# Reshaping a minibinder against a Polyporaceae BTB domain-containing protein

The target was a BTB domain-containing protein from Polyporaceae.

Target sequence: MKRDEEFWSDDGTVILVARDVEFRVYSGVLATHSPVFRELFSNEHPSRTVSINGKDDVPCPVVTLADSPEDLRHILRVYMPRSHASIFAAREPSFAVVSASIRLGKKYKMNSLYEQSLEFLKHFYPSELDR

Starting binder sequence: MSEEERFLEVDVEEREDFMVIIVEIEVEKDGEKYYPAGIILLILLEDGNVRAFFHASEETEMAKKVLKERKKDMIEAAKKAAKEYGYDIEIKVN

In silico complex, binder last:
């Protein structure tokens, strides 16, 4: 198991596990945007003892997901706070981002993300590599 | 690879002015769904334009192998799904 260095918050409230990658993030943020995550987090899960900001030990639920780590990273970049990503607004998303947003947006009922991604796809022209 | 099972899955989103077809090859190992290894995403527009995108959810040797071995099956599944909604499509393969 390895910790994702981009998405490991020292005060994160849930650990998501995808294959061999662990993400420590904010369950409330995901639950706000996804009724699927909201219901998933309301169920009982195994807990791991973690520190909050290196000081206090608390139980943290561990939730295993079937998604690829890369797809999850794309979704987490939409919702989780990041130190530098928002300062210089992203220009055009890569197809990998659009694809993950459509597929996981539907799976997790992130309806705003899903609808925006479908609308974006209508105007996304194929790269020469996709023909 | 010997203990892996691969599943072809198709999803369709039909809207008034376009349709999206997603074909995935899922990998399952030891009874657990592992990740989508290969993906075709197609959009069919009402003017008859079709755009197809082939990719993997991650750049691994597994995903490259699955895409190489199953691309034809994925294309046929996409064409079949489109035909069920009244579209005969052609997809060029490089």
């Amino acid at each position: 198991m390895k910790r994702d260095e981009e998405f490991w918050s020292d005060d994160g409230t849930v650990i998501l596990v995808a294959r061999d990658v662990e993400f420590r993030v904010y369950s409330g943020v995901l639950a706000t945007h996804s009724p699927v995550f909201r219901e998933l987090f309301s169920n009982e899960h195994p807990s791991r003892t973690v520190s909050i900001n290196g000081k206090d030990d608390v139980p943290c639920p561990v939730v295993t997901l079937a998604d690829s780590p890369e797809d999850l990273r794309h979704i987490l970049r939409v919702y989780m706070p990041r130190s530098h990503a928002s300062i210089f607004a992203a220009r055009e998303p890569s197809f990998a981002v659009v694809s993950a947003s459509i597929r996981l947006g539907k799976k997790y009922k992130m309806n705003s993300l899903y609808e925006q991604s479908l609308e974006f796809l209508k105007h996304f022209y194929p790269s020469e590599l996709d023909r | 690879m010997s203990e892996e099972e691969r599943f072809l899955e198709v999803d369709v989103e039909e809207r008034e002015d376009f349709m999206v077809i997603i074909v995935e090859i899922e990998v399952e190992k030891d009874g657990e769904k592992y990740y989508p290894a290969g993906i075709i995403l197609l959009i069919l527009l009402e003017d008859g334009n079709v755009r197809a995108f082939f990719h993997a959810s991650e750049e691994t040797e597994m995903a490259k192998k699955v895409l190489k071995e199953r691309k034809k099956d994925m294309i046929e599944a996409a064409k079949k799904a489109a035909k069920e909604y009244g579209y005969d499509i052609e997809i060029k393969v490089n």

All structures here were computed, and every statement about binding rests on a prediction rather than a measurement.

## Round 1: E58L

Swapping E58L into the starting binder, the first reference, weakened predicted binding. From its loop, E58 had formed a salt bridge with target R19 and rested against target S68. Leucine held neither, and the binder moved. The lost charge pair was a plausible cause.

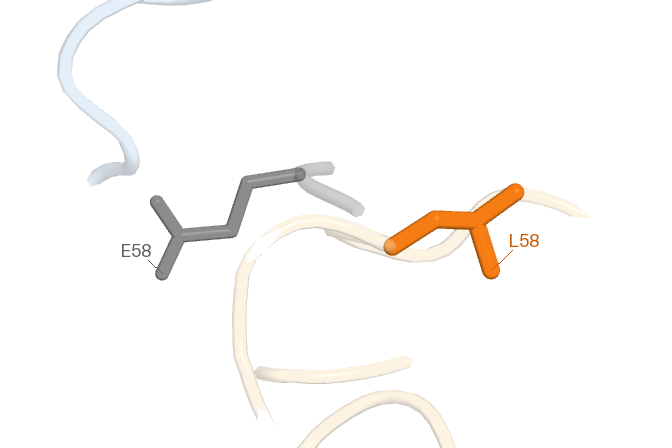
E58L, with the old binder overlaid on the new pose: old side chain gray, new orange, and no target residue (otherwise blue) near enough to draw. Throughout, dashed lines are the polar contacts of just the one model drawn; the text goes by what most predictions agree on, which may be fewer bonds.

## Round 2: E58A

E58A gave a far poorer predicted binder. Alanine also let go of target R19 and S68, and the binder resettled, suggesting again that this design needed an acid near R19. The contacts did not explain why alanine fared worse than leucine.

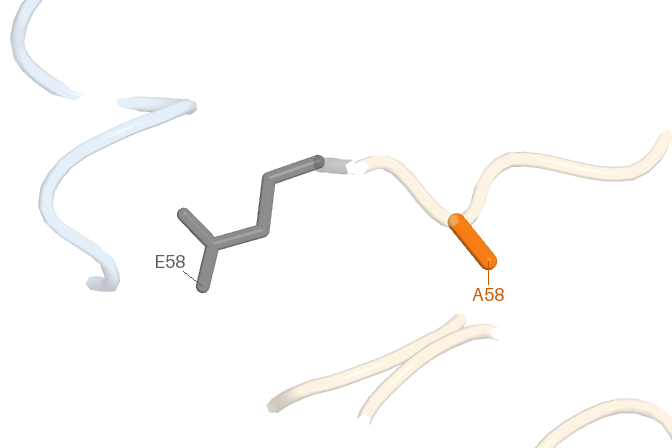
E58A, with the old binder overlaid on the new pose and no target residue within drawing range.

## Round 3: A52L

Predicted binding was essentially unchanged by A52L, which was not kept. On strand 5, alanine had only grazed target D130, and leucine merely brushed D130 and P126, so the extra bulk found little to bury.

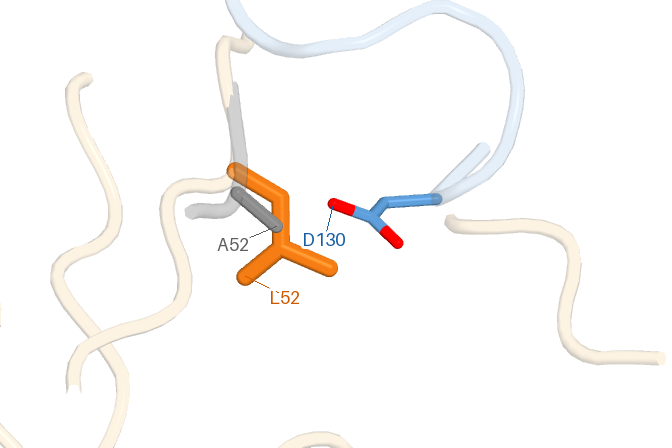
A52L beside target D130.

## Round 4: F18D

F18D left predicted binding about level and was set aside. The strand 2 ring had lain against target L118 and K122, whereas aspartate made no lasting contact. As the binder shifted, its V20 reached L118 and its I40 met target S99 and I102, perhaps compensating.

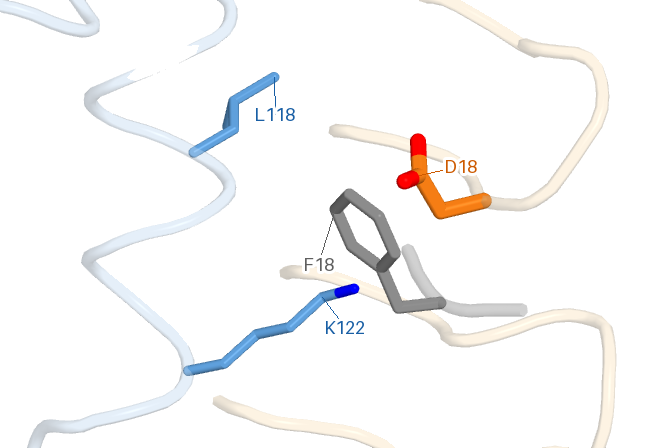
F18D with target L118 and K122.

## Round 5: H55S

With H55S, predicted binding was weaker. The strand 5 histidine had leaned on target F95 and S99 and hydrogen-bonded to S99. Serine kept that bond but lost the packing, and the binder moved, so the ring apparently offered more than a hydroxyl could replace.

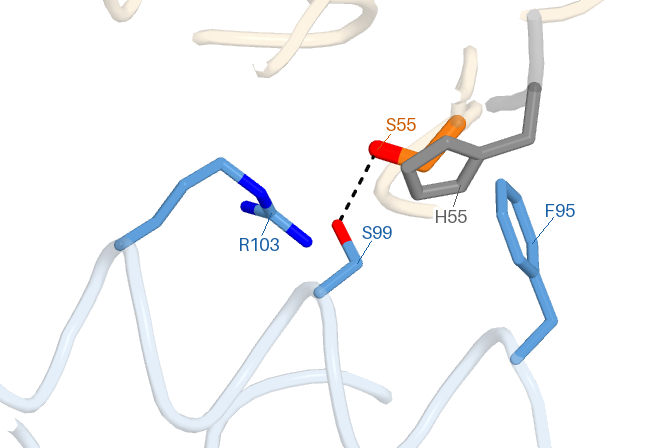
H55S with target F95, S99 and R103.

## Round 6: F18P and L45E

Together, F18P and L45E made a much poorer predicted binder. Proline left target L118 and scarcely reached target K122, while the loop glutamate lost leucine's faint touch on K122. Proline lacks a backbone NH and may have disturbed the strand, but the two effects could not be separated.

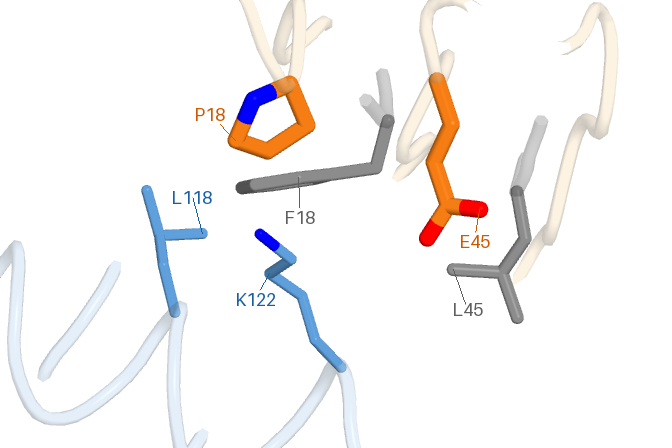
F18P and L45E with target L118 and K122.

## Round 7: E13D and T60D

E13D with T60D strengthened predicted binding, and this design became the reference. The shorter acid on strand 1 gave up its salt bridge to target K106 but kept its hydrogen bond and packing with target Y114. In the loop, where threonine had held nothing, D60 paired with target R19. Binder I40 also settled against target S99 and I102. The new salt bridge was an attractive explanation, though neither swap was tested alone.

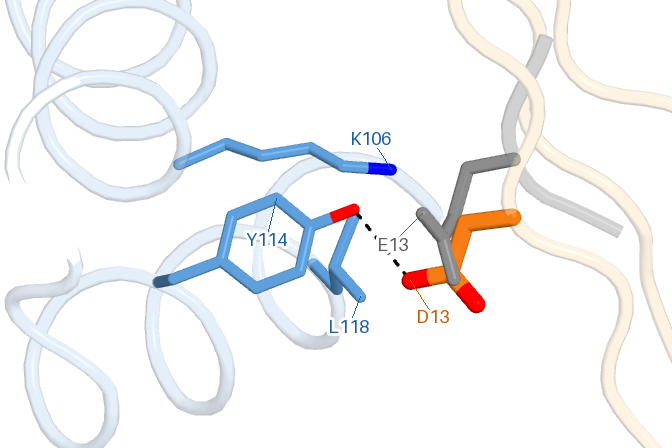
E13D with target K106, Y114 and L118.

## Round 8: F18D

On the new reference, F18D weakened predicted binding. Aspartate formed a salt bridge with target K122 in place of the ring's packing against L118 and K122. The binder shifted, and its I40 left target S99 and I102, the contacts it had gained in round 4. The ring's value seemed to depend on how the rest of the binder sat.

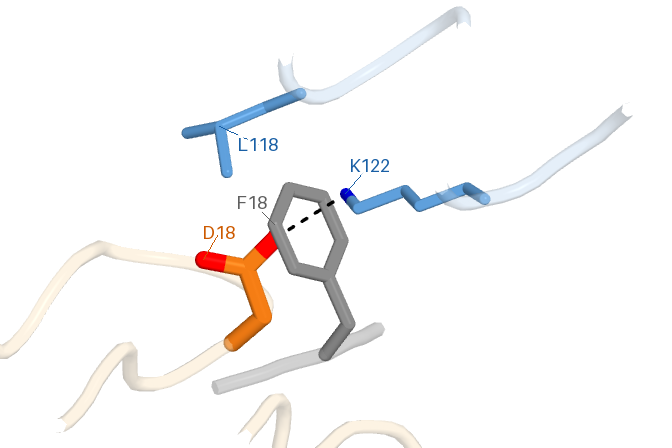
F18D with target L118 and K122.

## Round 9: E26L

E26L produced a better predicted binder and was carried forward as the reference. Neither side chain at this strand 2 position engaged the target consistently. Elsewhere, binder I22 regained target R103, and binder Y35 made a backbone-to-backbone hydrogen bond with target A66. The effect was presumably indirect, perhaps through a steadier sheet.

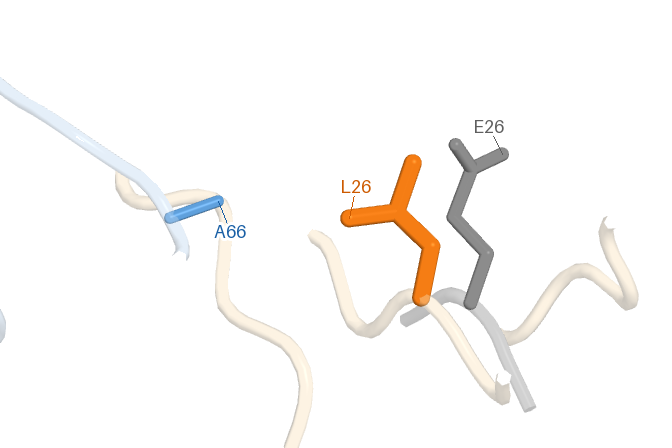
E26L with target A66.

## Round 10: I40W and R51F

Predicted binding fell sharply with I40W and R51F. On strand 4, I40 had fitted against target S99, I102 and R103; tryptophan left R103 and spread toward F95 and L121. On strand 5, R51 had hydrogen-bonded to target Y125 and the backbone of K122 and F124, while phenylalanine only lay against Y125. The binder moved and lost its bond to target A66. Crowding by tryptophan was possible, but the pair left the cause open.

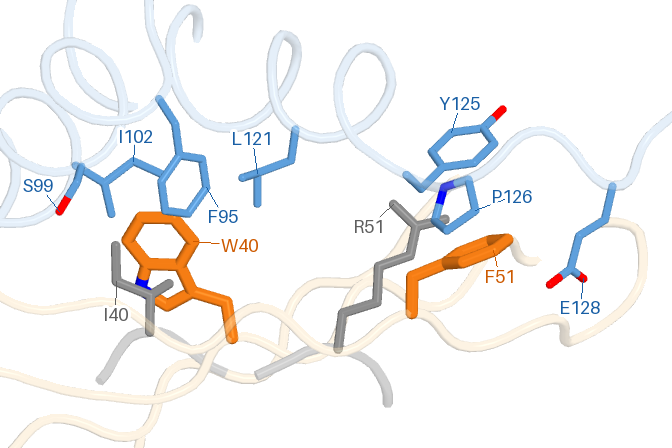
I40W and R51F with target F95, S99, I102, L121, Y125, P126 and E128.

## Round 11: F54K and E58S

F54K plus E58S made no appreciable difference to predicted binding, and the reference stayed. F54 on strand 5 had only skimmed target F95; lysine lay along target E128 and L129 and bonded to the E128 backbone. Serine preserved position 58's backbone hydrogen bond to target E70 and added a side-chain bond. With binder D60 now holding target R19, E58 had probably become easier to replace, although F54K could have masked a cost.

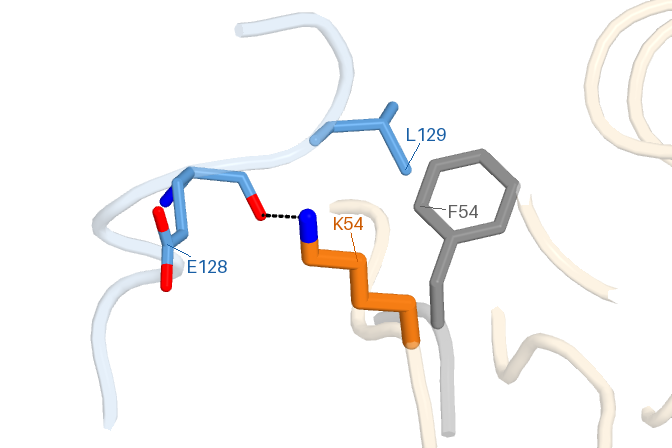
F54K with target E128 and L129.

## Round 12: A37S and H55I

Combining A37S and H55I left predicted binding far weaker. Serine on strand 4 made hydrogen bonds to target S68 and E70, where alanine had been unengaged. H55 had by now been resting against and hydrogen-bonding to target R103, whereas isoleucine sat against F95 and S99 in a shifted complex. Losing histidine fitted round 5, though A37S might have shared the blame.

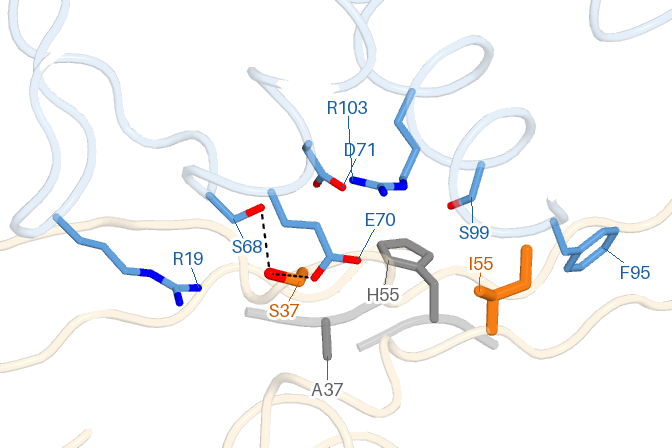
H55I and A37S with target R19, S68, E70, D71, F95, S99 and R103.

## Round 13: E59D

E59D yielded a poorer predicted binder. The loop glutamate had formed a salt bridge with target R73, despite lying against the like-charged target E70. Aspartate, one methylene shorter, engaged neither, and binder H55 lost its bond to target R103. Reach evidently mattered as well as charge.

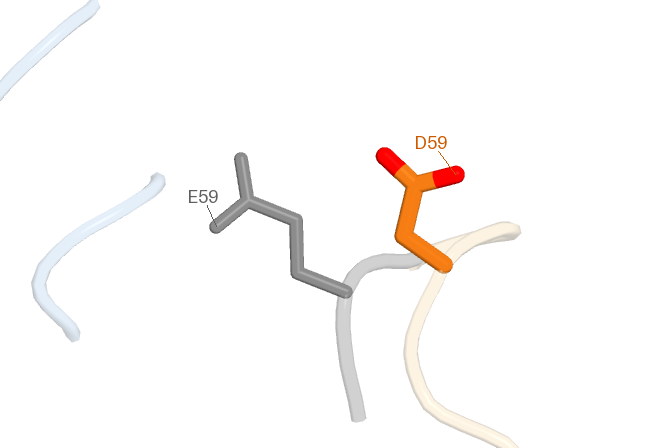
E59D, with the old binder overlaid on the new pose and no target residue near enough to show.

## Round 14: I22Q

Predicted binding weakened with I22Q. Both side chains on strand 2 lay against target R103, but the binder moved, parting its I40 from target S99 and breaking the bond from its H55 to R103. A branched hydrocarbon may have suited the arginine's aliphatic stem better than a flexible amide.

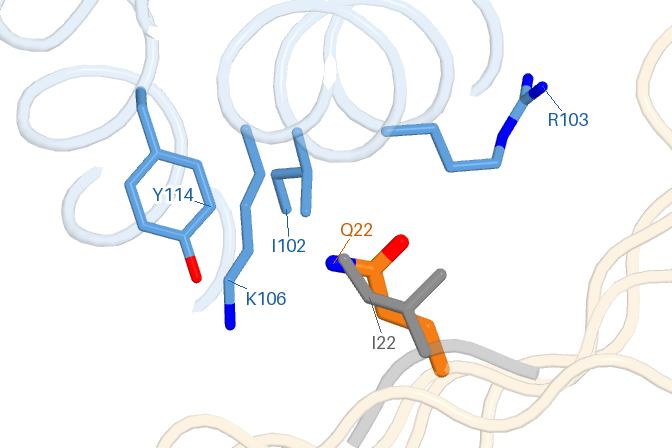
I22Q with target I102, R103, K106 and Y114.

## Round 15: I39F and R51K

The design with I39F and R51K was a far poorer predicted binder. I39 on strand 4 had been out of contact, but phenylalanine pressed against target F95, S99 and R103, while neighbouring binder I40 lost S99 and R103 as the binder shifted. Of arginine's contacts, lysine kept only the bond to the target K122 backbone. This round alone could not apportion the loss.

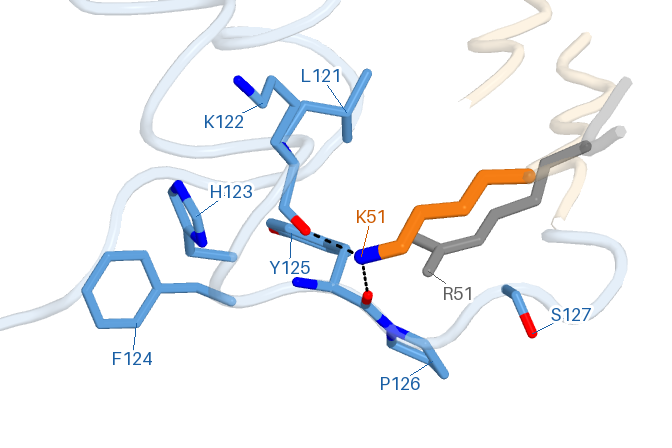
R51K with target L121, K122, H123, F124, Y125, P126 and S127.

## Round 16: Y34V and H55N

Y34V and H55N together lowered predicted binding. Y34 on strand 3 had rested against target R19, while valine only brushed R19 and A66. Asparagine surrendered histidine's hold on target R103 and just grazed F95 and S99, and the binder moved. Either lost ring could have been responsible.

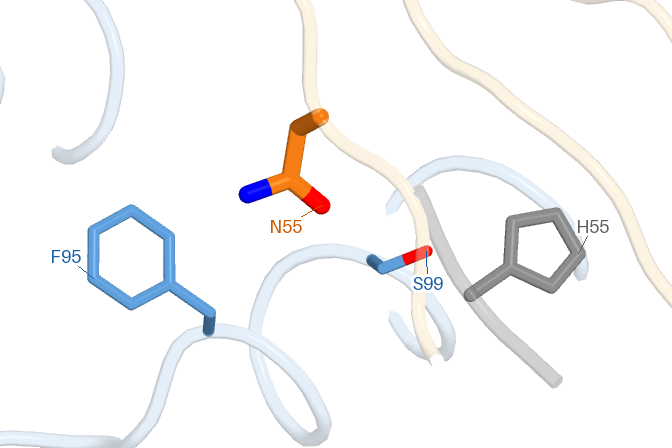
H55N with target F95 and S99, the old binder overlaid on the new pose.

## Round 17: R51V

R51V left predicted binding much as it was and was not adopted. Valine still touched target Y125 but made none of arginine's hydrogen bonds to Y125 or the target backbone. Those bonds therefore seemed dispensable, which turned suspicion in round 10 toward I40W.

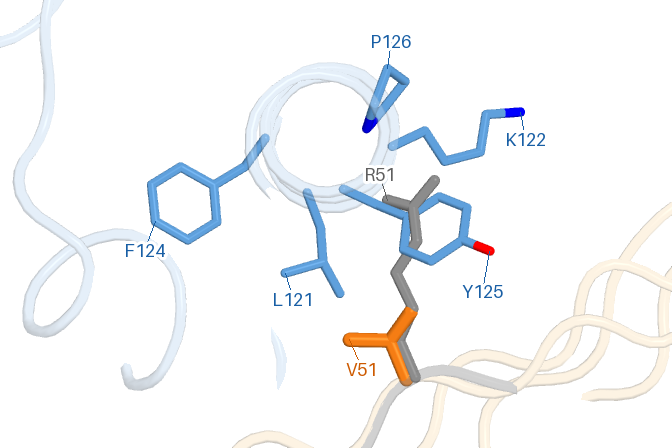
R51V with target L121, K122, F124, Y125 and P126.

## Round 18: R51K

R51K alone gave a comparable predicted binder, so the reference stood. Lysine traded arginine's hydrogen bonds and packing for contact with target S127. The large loss in round 15 thus pointed to I39F, alone or in combination with R51K.

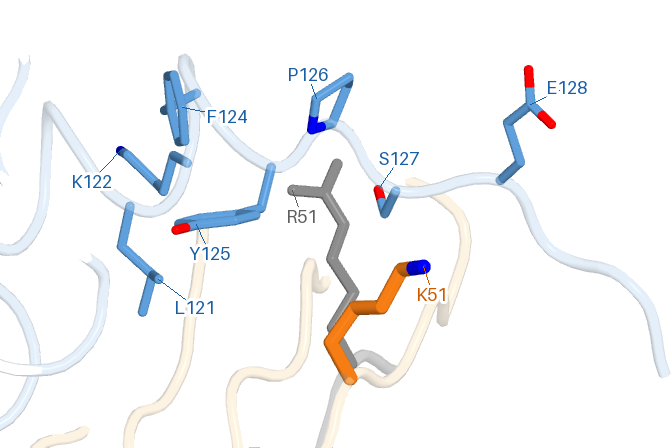
R51K with target L121, K122, F124, Y125, P126, S127 and E128.

## The final design

The best design came from round 9 and carried E13D, E26L and T60D. Its predicted binding was far stronger than the starting binder's, and its interface was modelled with confidence.

Final binder sequence: MSEEERFLEVDVDEREDFMVIIVEILVEKDGEKYYPAGIILLILLEDGNVRAFFHASEEDEMAKKVLKERKKDMIEAAKKAAKEYGYDIEIKVN

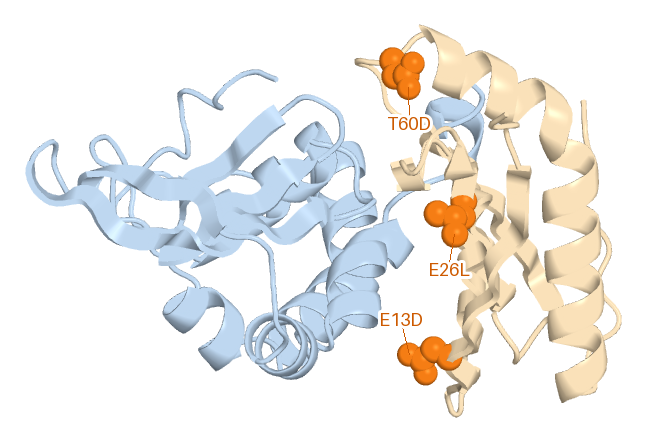
The final complex, with the target pale blue, the binder pale orange and the side chains changed from the start as orange spheres.

## What this target wants

The predictions favored a sheet of moderately sized hydrophobic side chains against the target's helices: binder I22 on target R103, I40 on S99, I102 and R103, and F18 on L118 and K122. Binder F53, never varied, covered target F95, L121 and F124 through P126. Histidine suited binder position 55, beside target R103, as every design replacing it was a poorer predicted binder.

Around this core, the models favored acids able to reach the target's basic residues: binder D60 for R19 and the longer E59 for R73. Binder D13 met target Y114, and the untested D11 and E24 paired with target K106 and R103. Leucine was preferred at binder position 26, away from the target, while position 51 tolerated valine or lysine.

The predictions argued against glutamine at binder position 22, shortening E59, or leaving target R19 without an acidic partner. Less certainly, since these came in paired swaps, they disfavored proline at 18 and bulky aromatics at 39 or 40.